Residues of a nanobody at a charged site on ribose 5-phosphate isomerase B

Arginine is the residue to notice first at this site: two arginines of the target lie close together, offering positive charge to any binder that approaches. Glutamates sit nearby, so a binder meets both signs of charge within a small area. The target is bacterial ribose 5-phosphate isomerase B, an enzyme that interconverts ribose 5-phosphate and ribulose 5-phosphate. The binder is a nanobody, a single antibody domain that makes contact mainly through three loops, CDR1 to CDR3. Every structure and every effect on binding described here is computed, and none has been tested by experiment.

Target sequence: MRVAIGADHAGFALKRELAAYVRSLNHEVLDLGTHTEDPVDYTDYAEAAGRAILEGRSERGLLICGSGVGACVAANKLPGIRAGLCHDPYSARQGVEHDDMNVLVLGARVIGPALAQELVRIYLQASFSREERHRRRLEKVKALEKRFSPSSTLLTVER
Starting nanobody sequence: QVQLQESGGGLVQPGGSLRLSCAASGSVTNIGRMGWYRQDPGKGRELVALILRTGTLVYAGSVKGRFTISRDNAKNTVYLEMSSLKPEDTAVYYCNALQLLRGTDDAEFWGQGTQVTVSS

Predicted structure:
């Protein structure tokens, strides 16, 4: 699949390693930056990753920042984006399988590169389970999103 | 090279329905999205609806709940079911596709457009 990858300055080095790792797993990378030493805001990369997915340029996203908390919050403001801050194998897998998570967020100040590679592999190998229980709950999440975003709502329907 | 052919436009009364079709031909591999944009004279093209390779559907807020996009992969065809049509929906509707190429030099393709007119 094609994976959109973004990072601020704190995540730049880990982004570089993870981009190479994702390519080694036979996935394509859309590298959103940062590409320069200029100061950047994590919200810009969260938006870029979300737009890449919603515009059909990428299937999934990966965001790397200092803690990842702010990037995760920001990404979830885009209708149709389901971002998870996951620093353990269970959450990285279950987020995809049960909740159709489409953006993984990592904190470069929280985990090292070996664990980050493992989490990315698990995340990219997982698929949404499509079981009726999980589909029903996902539709409730989408309905909540619709209800609170009336003027610019993006709709997500999984088939 | 991808070629897009729209059909199904026409004149309809307010509250009516139409179904647009867009058939893709040529090198139809690795398409990241297909969908519909619309344009009033003298204005830019506005998103109406997209269907992504993942199956995700994206709608403009102005058509939410009234329009439904769908895809027939066997025919490389995308449909727009339009219901509860309003005079404001009058526009030329363009089919759009984005082909994902190596090195992220993605190619965008447009159909020639089909006129939809909603008038009493």
């Amino acid at each position: 699949m094609r994976v959109a990858i973004g990072a601020d300055h704190a995540g730049f080095a880990l982004k570089r390693e993870l981009a190479a790792y994702v390519r080694s797993l036979n996935h394509e990378v859309l590298d959103l930056g940062t590409h320069t030493e200029d100061p950047v805001d994590y919200t810009d990369y969260a938006e870029a990753a979300g737009r890449a997915i919603l515009e059909g340029r990428s299937e999934r996203g990966l965001l790397i920042c200092g803690s990842g908390v702010g990037a995760c919050v920001a990404a979830n403001k885009l209708p149709g984006i389901r971002a998870g801050l996951c620093h353990d194998p269970y959450s990285a897998r279950q987020g995809v399988e049960h909740d159709d998570m489409n953006v993984l967020v990592l904190g470069a100040r929280v985990i090292g590169p070996a664990l980050a590679q493992e989490l990315v592999r698990i995340y990219l190998q997982a698929s949404f389970s499509r079981e009726e229980r999980h589909r029903r709950r996902l539709e409730k999440v989408k309905a909540l999103e619709k209800r609170f975003s009336p003027s610019s709502t993006l709709l997500t329907v999984e088939r | 090279q991808v070629q897009l052919q729209e059909s199904g436009g026409g004149l309809v009364q307010p509250g009516g329905s139409l179904r647009l079709s867009c058939a893709a031909s040529g090198s139809v591999t690795n398409i990241g999205r297909m969908g519909w944009y619309r344009q009033d004279p003298g204005k830019g093209r506005e998103l109406v609806a997209l269907i992504l390779r993942t199956g995700t559907l994206v709608y403009a807020g102005s058509v939410k709940g009234r329009f439904t996009i769908s895809r027939d992969n066997a025919k490389n065809t995308v449909y727009l079911e339009m219901s509860s049509l309003k005079p404001e929906d009058t526009a030329v509707y363009y089919c759009n596709a984005l082909q994902l190429l190596r090195g992220t030099d993605d190619a965008e393709f447009w159909g020639q457009g089909t006129q939809v007119t909603v008038s009493s």

Numbering runs sequentially along each chain, not by an antibody scheme. The two arginines are target R2 and R57, and binder D106 in CDR3 forms a salt bridge with both. In CDR2, binder R53 pairs with target E59, while L52 packs against target L54 and G56. In CDR1, the side chain of binder R33 hydrogen-bonds to the backbone of target E55. Each trial below is compared with the running best, which at first is this starting design.

Trial 1. The mutation is L57A, in CDR2. In the starting design, L57 makes only slight contact with target T156 and V157. Binding strength for the L57A variant seems far lower than for the running best, by prediction, so the starting design stays. The model no longer places the binder reliably, so there are no new contacts to read. Alanine is smaller and offers less greasy surface, which may contribute, but such a light contact does not explain so large a drop.

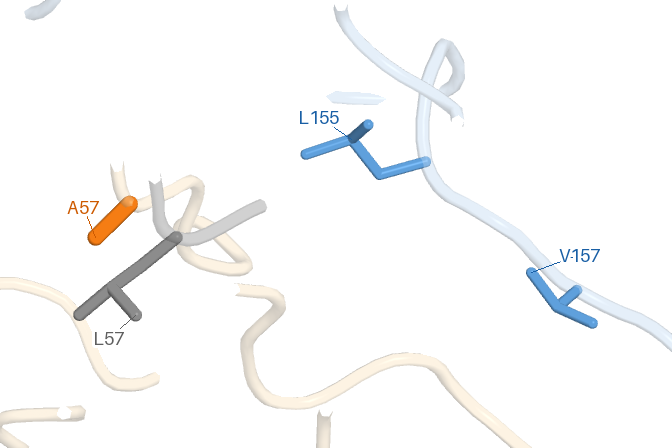
L57A in close-up, with the old side chain in gray, the new one in orange and target residues L155 and V157 in blue. In every panel, a dashed line is a polar contact in that particular model; only those that persist from model to model count as bonds in the text.

Trial 2. The mutations are D105G + D106E, neighbors in CDR3. D105 has no steady contact with the target, while D106 holds the salt bridge with target R2 and R57. D105G + D106E, predicted call: better. This variant becomes the running best. E106 keeps both salt bridges and also packs on target R57, while the backbone of G105 hydrogen-bonds to R2 and that of G103 to target E28. Glutamate has the same charge as aspartate on a longer side chain, which may help it reach along R57. The two mutations are not separated, so neither can take the credit.

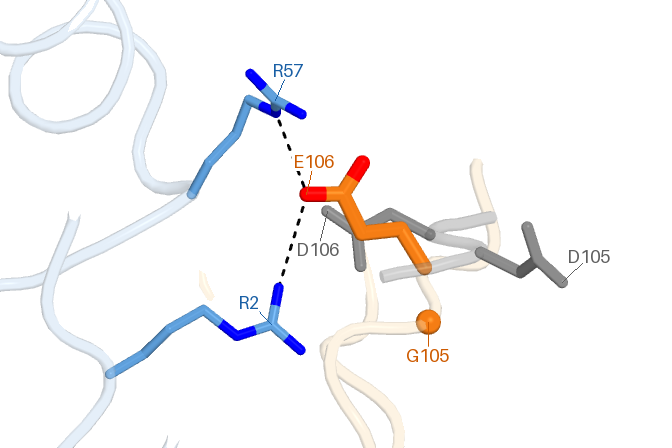
D105G + D106E in close-up, with target residues R2 and R57.

Trial 3. The mutations are L50F + L57I, both in CDR2. L50 only grazes target L54 and E55. L57 now packs on target E158 and shares a backbone-to-backbone hydrogen bond with it. The L50F + L57I variant is built from the running best, and toward the target it is predicted to be much the weaker binder. The running best is unchanged. The modelled placement is unreliable. Phenylalanine is bulkier than leucine and may not fit at position 50, though the pair leaves open which mutation does the harm.

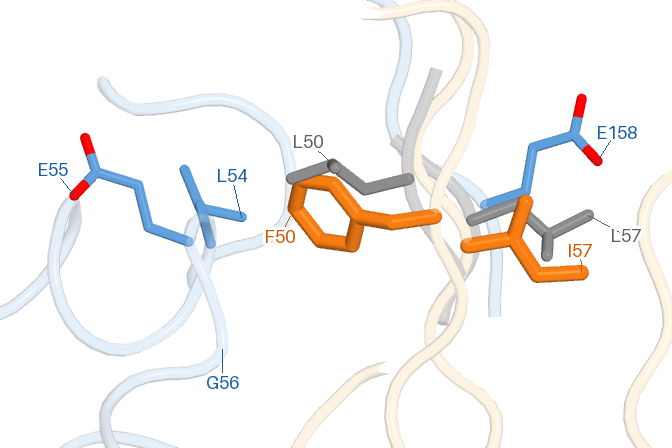
L50F + L57I in close-up, with target residues L54, E55, G56 and E158.

Trial 4. The mutation is L57V, at the same CDR2 position, where leucine packs on and backbone-bonds with target E158. The L57V variant's grip on the target is predicted to be looser than before, and the running best stays. V57 keeps both the backbone hydrogen bond and the packing on E158, so the contacts do not explain the loss.

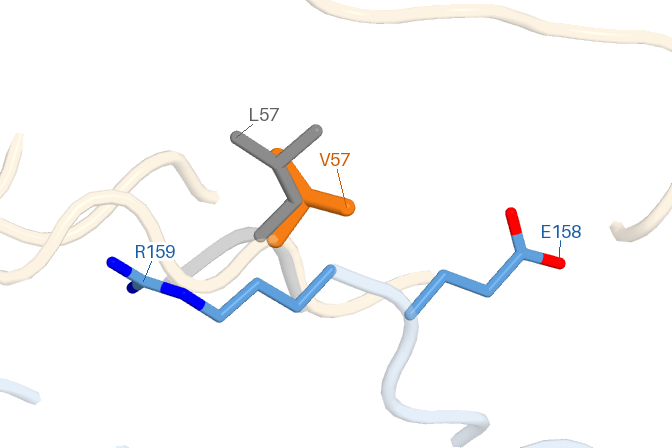
L57V in close-up, with target residues E158 and R159.

Trial 5. The mutation is E106Y, in CDR3. E106 forms salt bridges with target R2 and R57 and packs on R57. The predicted verdict for E106Y is strongly destabilizing for binding, so the running best is kept. No dependable placement of the binder emerges. Tyrosine is uncharged, so it cannot replace the salt bridges, which is the likely reason.

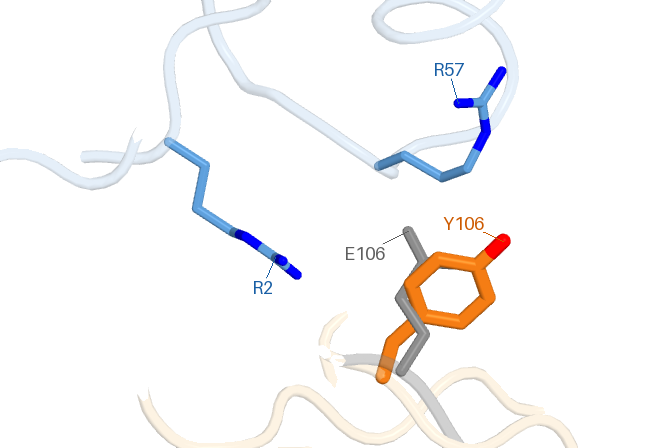
E106Y in close-up, with target residues R2 and R57.

Trial 6. The mutations are T56Y in CDR2 + T104D in CDR3. T56 lightly touches target V157, E158 and R159, and T104 packs on target V29. Introduce T56Y + T104D and what you get is a predicted improvement in binding. This variant is the new running best. Y56 hydrogen-bonds to target R82, D100 and N102 and packs on V157 and R159, while D104 packs on target L30. Elsewhere, L100 now also packs on target R57, and the G103 backbone also hydrogen-bonds to R2. Tyrosine's large, partly polar ring probably accounts for the many contacts at position 56, but the share each mutation has in the gain is unknown.

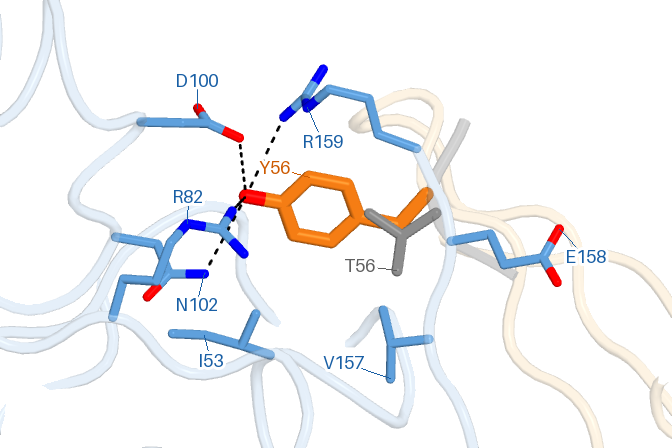
T56Y in close-up, with target residues I53, R82, D100, N102, V157, E158 and R159.

Trial 7. The mutations are L98F + L100R, both in CDR3. L98 packs on target R57, and L100 packs on R2 and R57. Binding strength for the L98F + L100R variant seems far lower than for the running best, again by prediction, and the running best stands. The model gives no trustworthy contacts. A likely factor is that R100 puts a charged, polar side chain where a greasy one had packed, though L98F may also contribute.

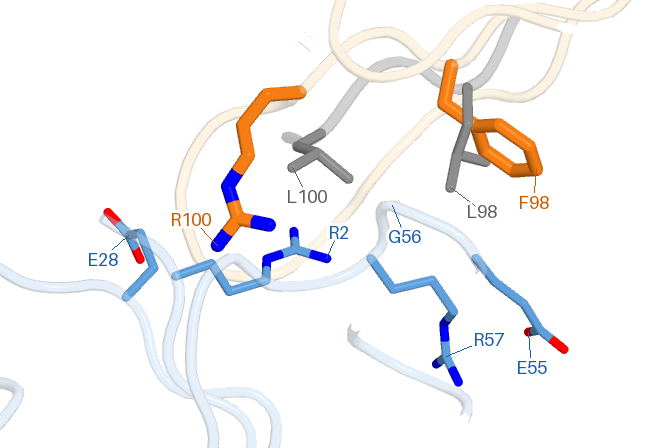
L98F + L100R laid onto the earlier design's pose, with target residues R2, E28, E55, G56 and R57.

Trial 8. The mutation is R53L, in CDR2, where R53 forms a salt bridge with target E59. R53L, predicted call: much worse. The running best does not change. The binder's position becomes uncertain in the model. Leucine has no charge to pair with E59, and that loss is the probable cause.

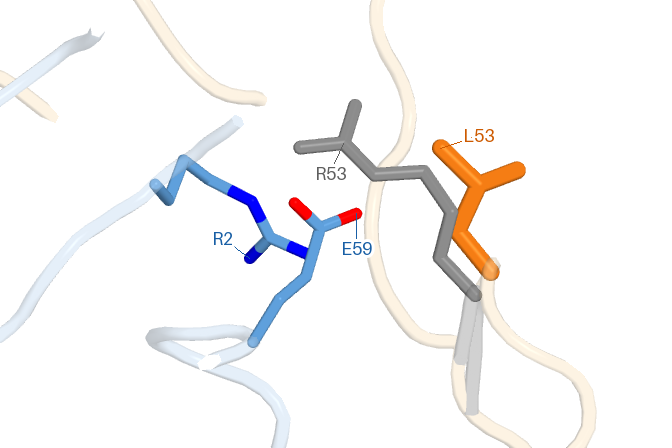
R53L in close-up, with target residues R2 and E59.

Trial 9. The mutations are Y56D in CDR2 + L98K in CDR3. Y56 hydrogen-bonds to target R82, D100 and N102 and packs on V157 and R159, while L98 packs on R57. The Y56D + L98K variant is built from the running best, and toward the target it is predicted to be by far the weaker binder. The running best carries on. No firm pose remains. Aspartate lacks the ring that packs at position 56, which may matter, but L98K changes at the same time.

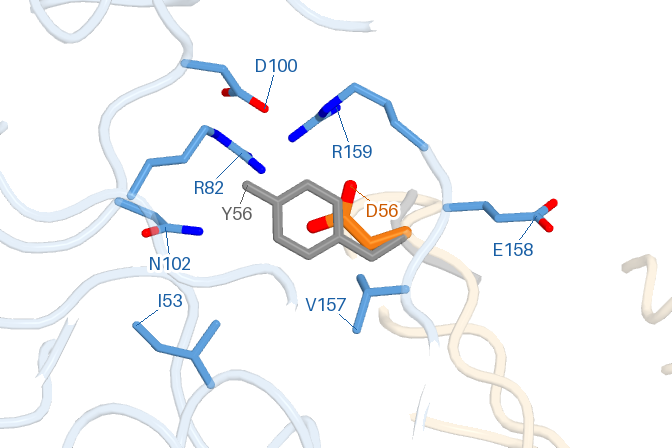
Y56D laid onto the earlier design's pose, with target residues I53, R82, D100, N102, V157, E158 and R159.

Trial 10. The mutations are L100Q + G103N, in CDR3. L100 packs on target R2 and R57, and the backbone of G103 hydrogen-bonds to R2 and E28. The L100Q + G103N variant's grip on the target is predicted to be far looser than before, so the running best remains. Its modelled contacts cannot be trusted. Glutamine is polar and probably a poor substitute for leucine's greasy packing, though the effect of G103N is not separated.

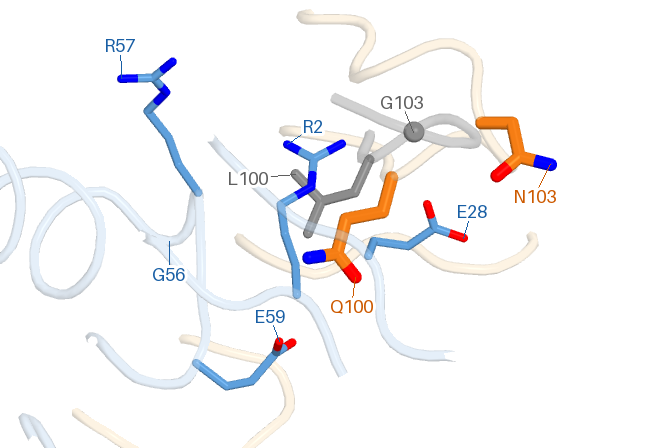
L100Q + G103N laid onto the earlier design's pose, with target residues R2, E28, G56, R57 and E59.

Trial 11. The mutations are G105V + E106R, in CDR3. The G105 backbone hydrogen-bonds to target R2, and E106 forms salt bridges with R2 and R57 while packing on R57. The predicted verdict for G105V + E106R is strongly destabilizing for binding, and the running best is retained. The model finds no settled arrangement. E106R reverses the charge facing two arginines, so repulsion is a likely contributor, with the part played by G105V unknown.

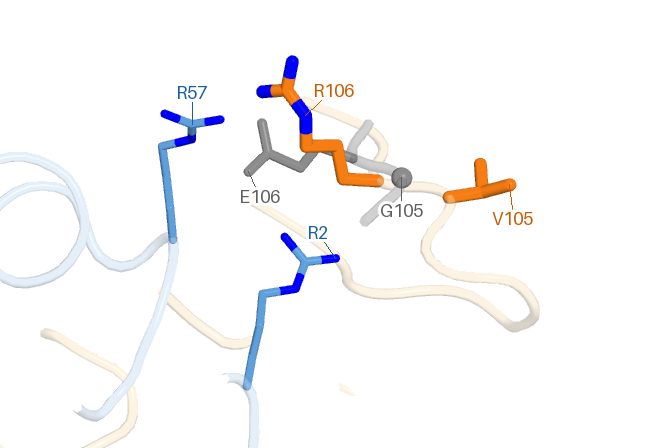
G105V + E106R laid onto the earlier design's pose, with target residues R2 and R57.

Trial 12. The mutations are Y56D in CDR2 + E106N in CDR3. Y56 has its hydrogen bonds to target R82, D100 and N102 and its packing on V157 and R159, and E106 has its salt bridges to R2 and R57. Introduce Y56D + E106N and what you get is a large predicted decline in binding. The running best holds. The interface is not reliably modelled. Asparagine is neutral, so the salt bridges would be lost, which probably contributes alongside any effect of Y56D.

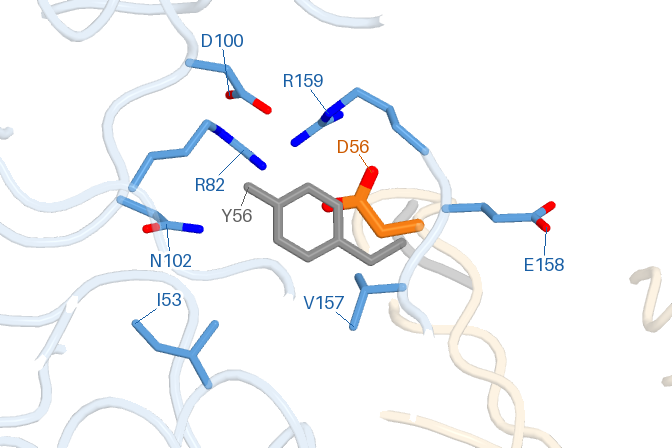
Y56D laid onto the earlier design's pose, with target residues I53, R82, D100, N102, V157, E158 and R159.

Trial 13. The mutations are R53N in CDR2 + L100D in CDR3. R53 pairs with target E59, and L100 packs on R2 and R57. Binding strength for the R53N + L100D variant seems, by prediction, far lower than for the running best, which stays in place. No consistent pose is found. Asparagine cannot supply the positive charge that pairs with E59, a probable factor, but the two mutations cannot be told apart.

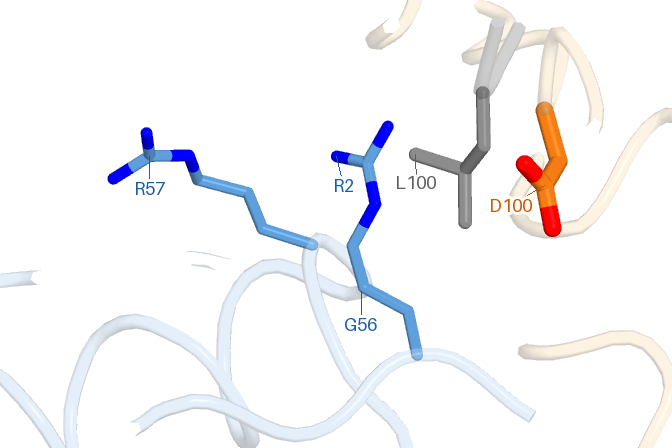
L100D laid onto the earlier design's pose, with target residues R2, G56 and R57.

Trial 14. The mutation is R53K, in CDR2, where R53 has its salt bridge with target E59. R53K, predicted call: better. This variant becomes the running best. K53 keeps the salt bridge and also packs on E59. Elsewhere, R33 now packs on target E55, while V58 gives up its packing on target L155. Lysine preserves the positive charge, which likely explains why the pairing survives; the reason for the further gain is less clear.

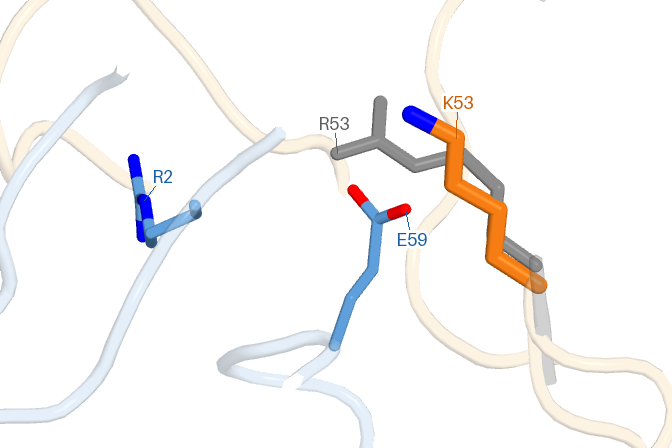
R53K in close-up, with target residues R2 and E59.

Trial 15. The mutation is Y59N, at the end of CDR2. Y59 shares a backbone-to-backbone hydrogen bond with target T156 and packs on E158. The Y59N variant is built from the running best, and toward the target it is predicted to be the weaker binder, so the running best stays. N59 keeps the backbone pairing and adds another hydrogen bond from its backbone to T156, and V58 regains its packing on L155. The packing on E158 is gone, probably because asparagine is smaller and has no ring.

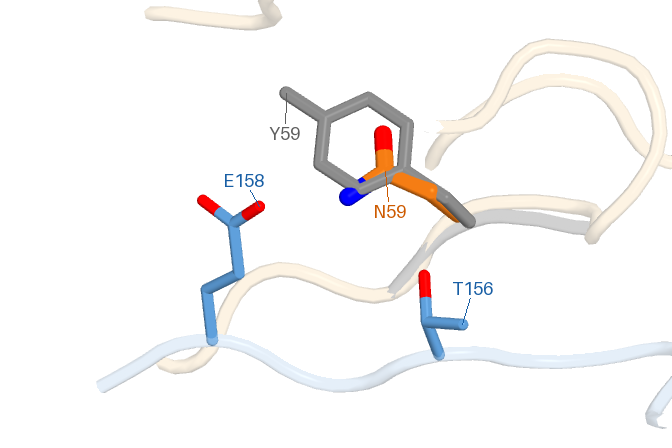
Y59N in close-up, with target residues T156 and E158.

Trial 16. The mutations are L100N + G103S, in CDR3. L100 packs on target R2 and R57, and the G103 backbone hydrogen-bonds to R2 and E28. The L100N + G103S variant's grip on the target is predicted to be much looser than before, and the running best is kept. The model loses a clear pose. Asparagine is polar and shorter than leucine, so lost greasy packing is a reasonable suspicion, with G103S unseparated.

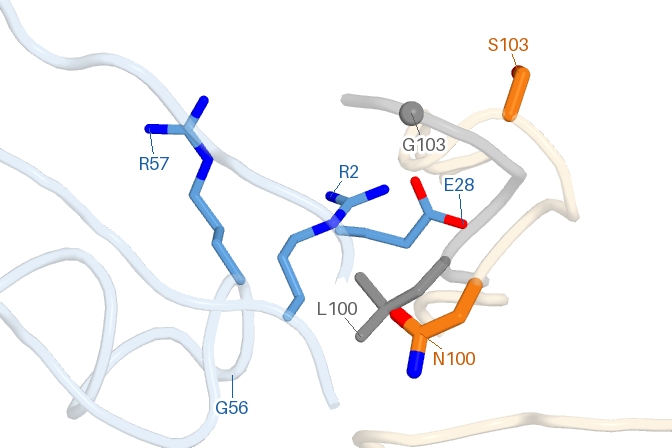
L100N + G103S laid onto the earlier design's pose, with target residues R2, E28, G56 and R57.

Trial 17. The mutations are Y56D in CDR2 + L98W in CDR3. Y56 now packs on target I53, V157 and R159 and hydrogen-bonds to R82 and N102, while L98 packs on R57. The predicted verdict for Y56D + L98W is strongly destabilizing for binding, leaving the running best unchanged. The binder has no well-defined placement. Losing the tyrosine ring probably hurts, but L98W may hurt too.

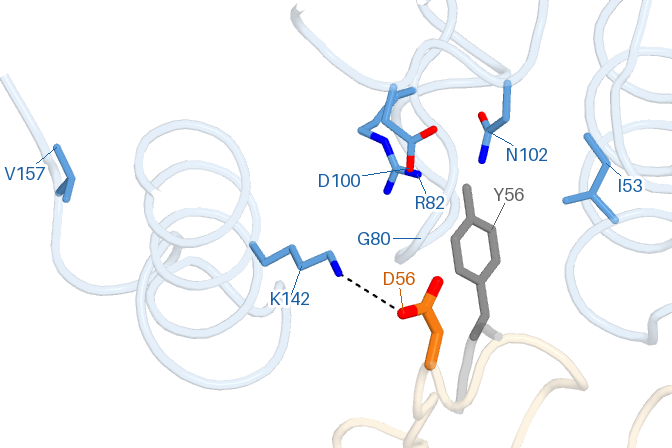
Y56D in close-up, with target residues I53, G80, R82, D100, N102, K142 and V157.

The overall best is therefore the variant from trial 14. It carries R53K, T56Y, T104D, D105G and D106E, and it is predicted to bind far more strongly than the starting design.

Final nanobody sequence: QVQLQESGGGLVQPGGSLRLSCAASGSVTNIGRMGWYRQDPGKGRELVALILKTGYLVYAGSVKGRFTISRDNAKNTVYLEMSSLKPEDTAVYYCNALQLLRGDGEAEFWGQGTQVTVSS

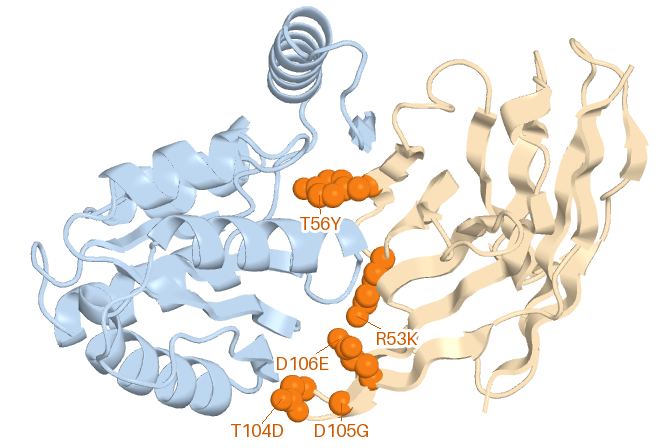
The whole final complex, with the target in pale blue, the binder in pale orange and the side chains that differ from the start as orange spheres.

What this target wants, as far as the predictions go, is charge of the right sign in two places, with well-fitted packing around it. At binder position 106, facing target R2 and R57, they favor a negative side chain: aspartate serves in the starting design and glutamate in the best one, while tyrosine alone fails badly, as do arginine and asparagine in pairs. At position 53, facing target E59, they favor a positive side chain, with lysine ahead of arginine and leucine far behind.

Around these charges, position 100 appears to want leucine against R2 and R57. Arginine, glutamine, aspartate and asparagine all do far worse there, though always beside a second mutation. Leucine is also the safest choice at 98, with the same doubt. At 57 leucine is favored more firmly, since alanine and valine each lose on their own. Tyrosine suits 59, where asparagine alone is weaker, and probably 56, where it makes many contacts, although no trial isolates it. Glycine at 103 and 105 lets the backbone meet R2, and at 103 also E28; larger residues there appear only in failed pairs.

The things to avoid, then, are neutral or reversed charge at 106, loss of positive charge at 53, and trimming of leucine 57. Polar replacements at 100 look risky too, but that warning is less certain.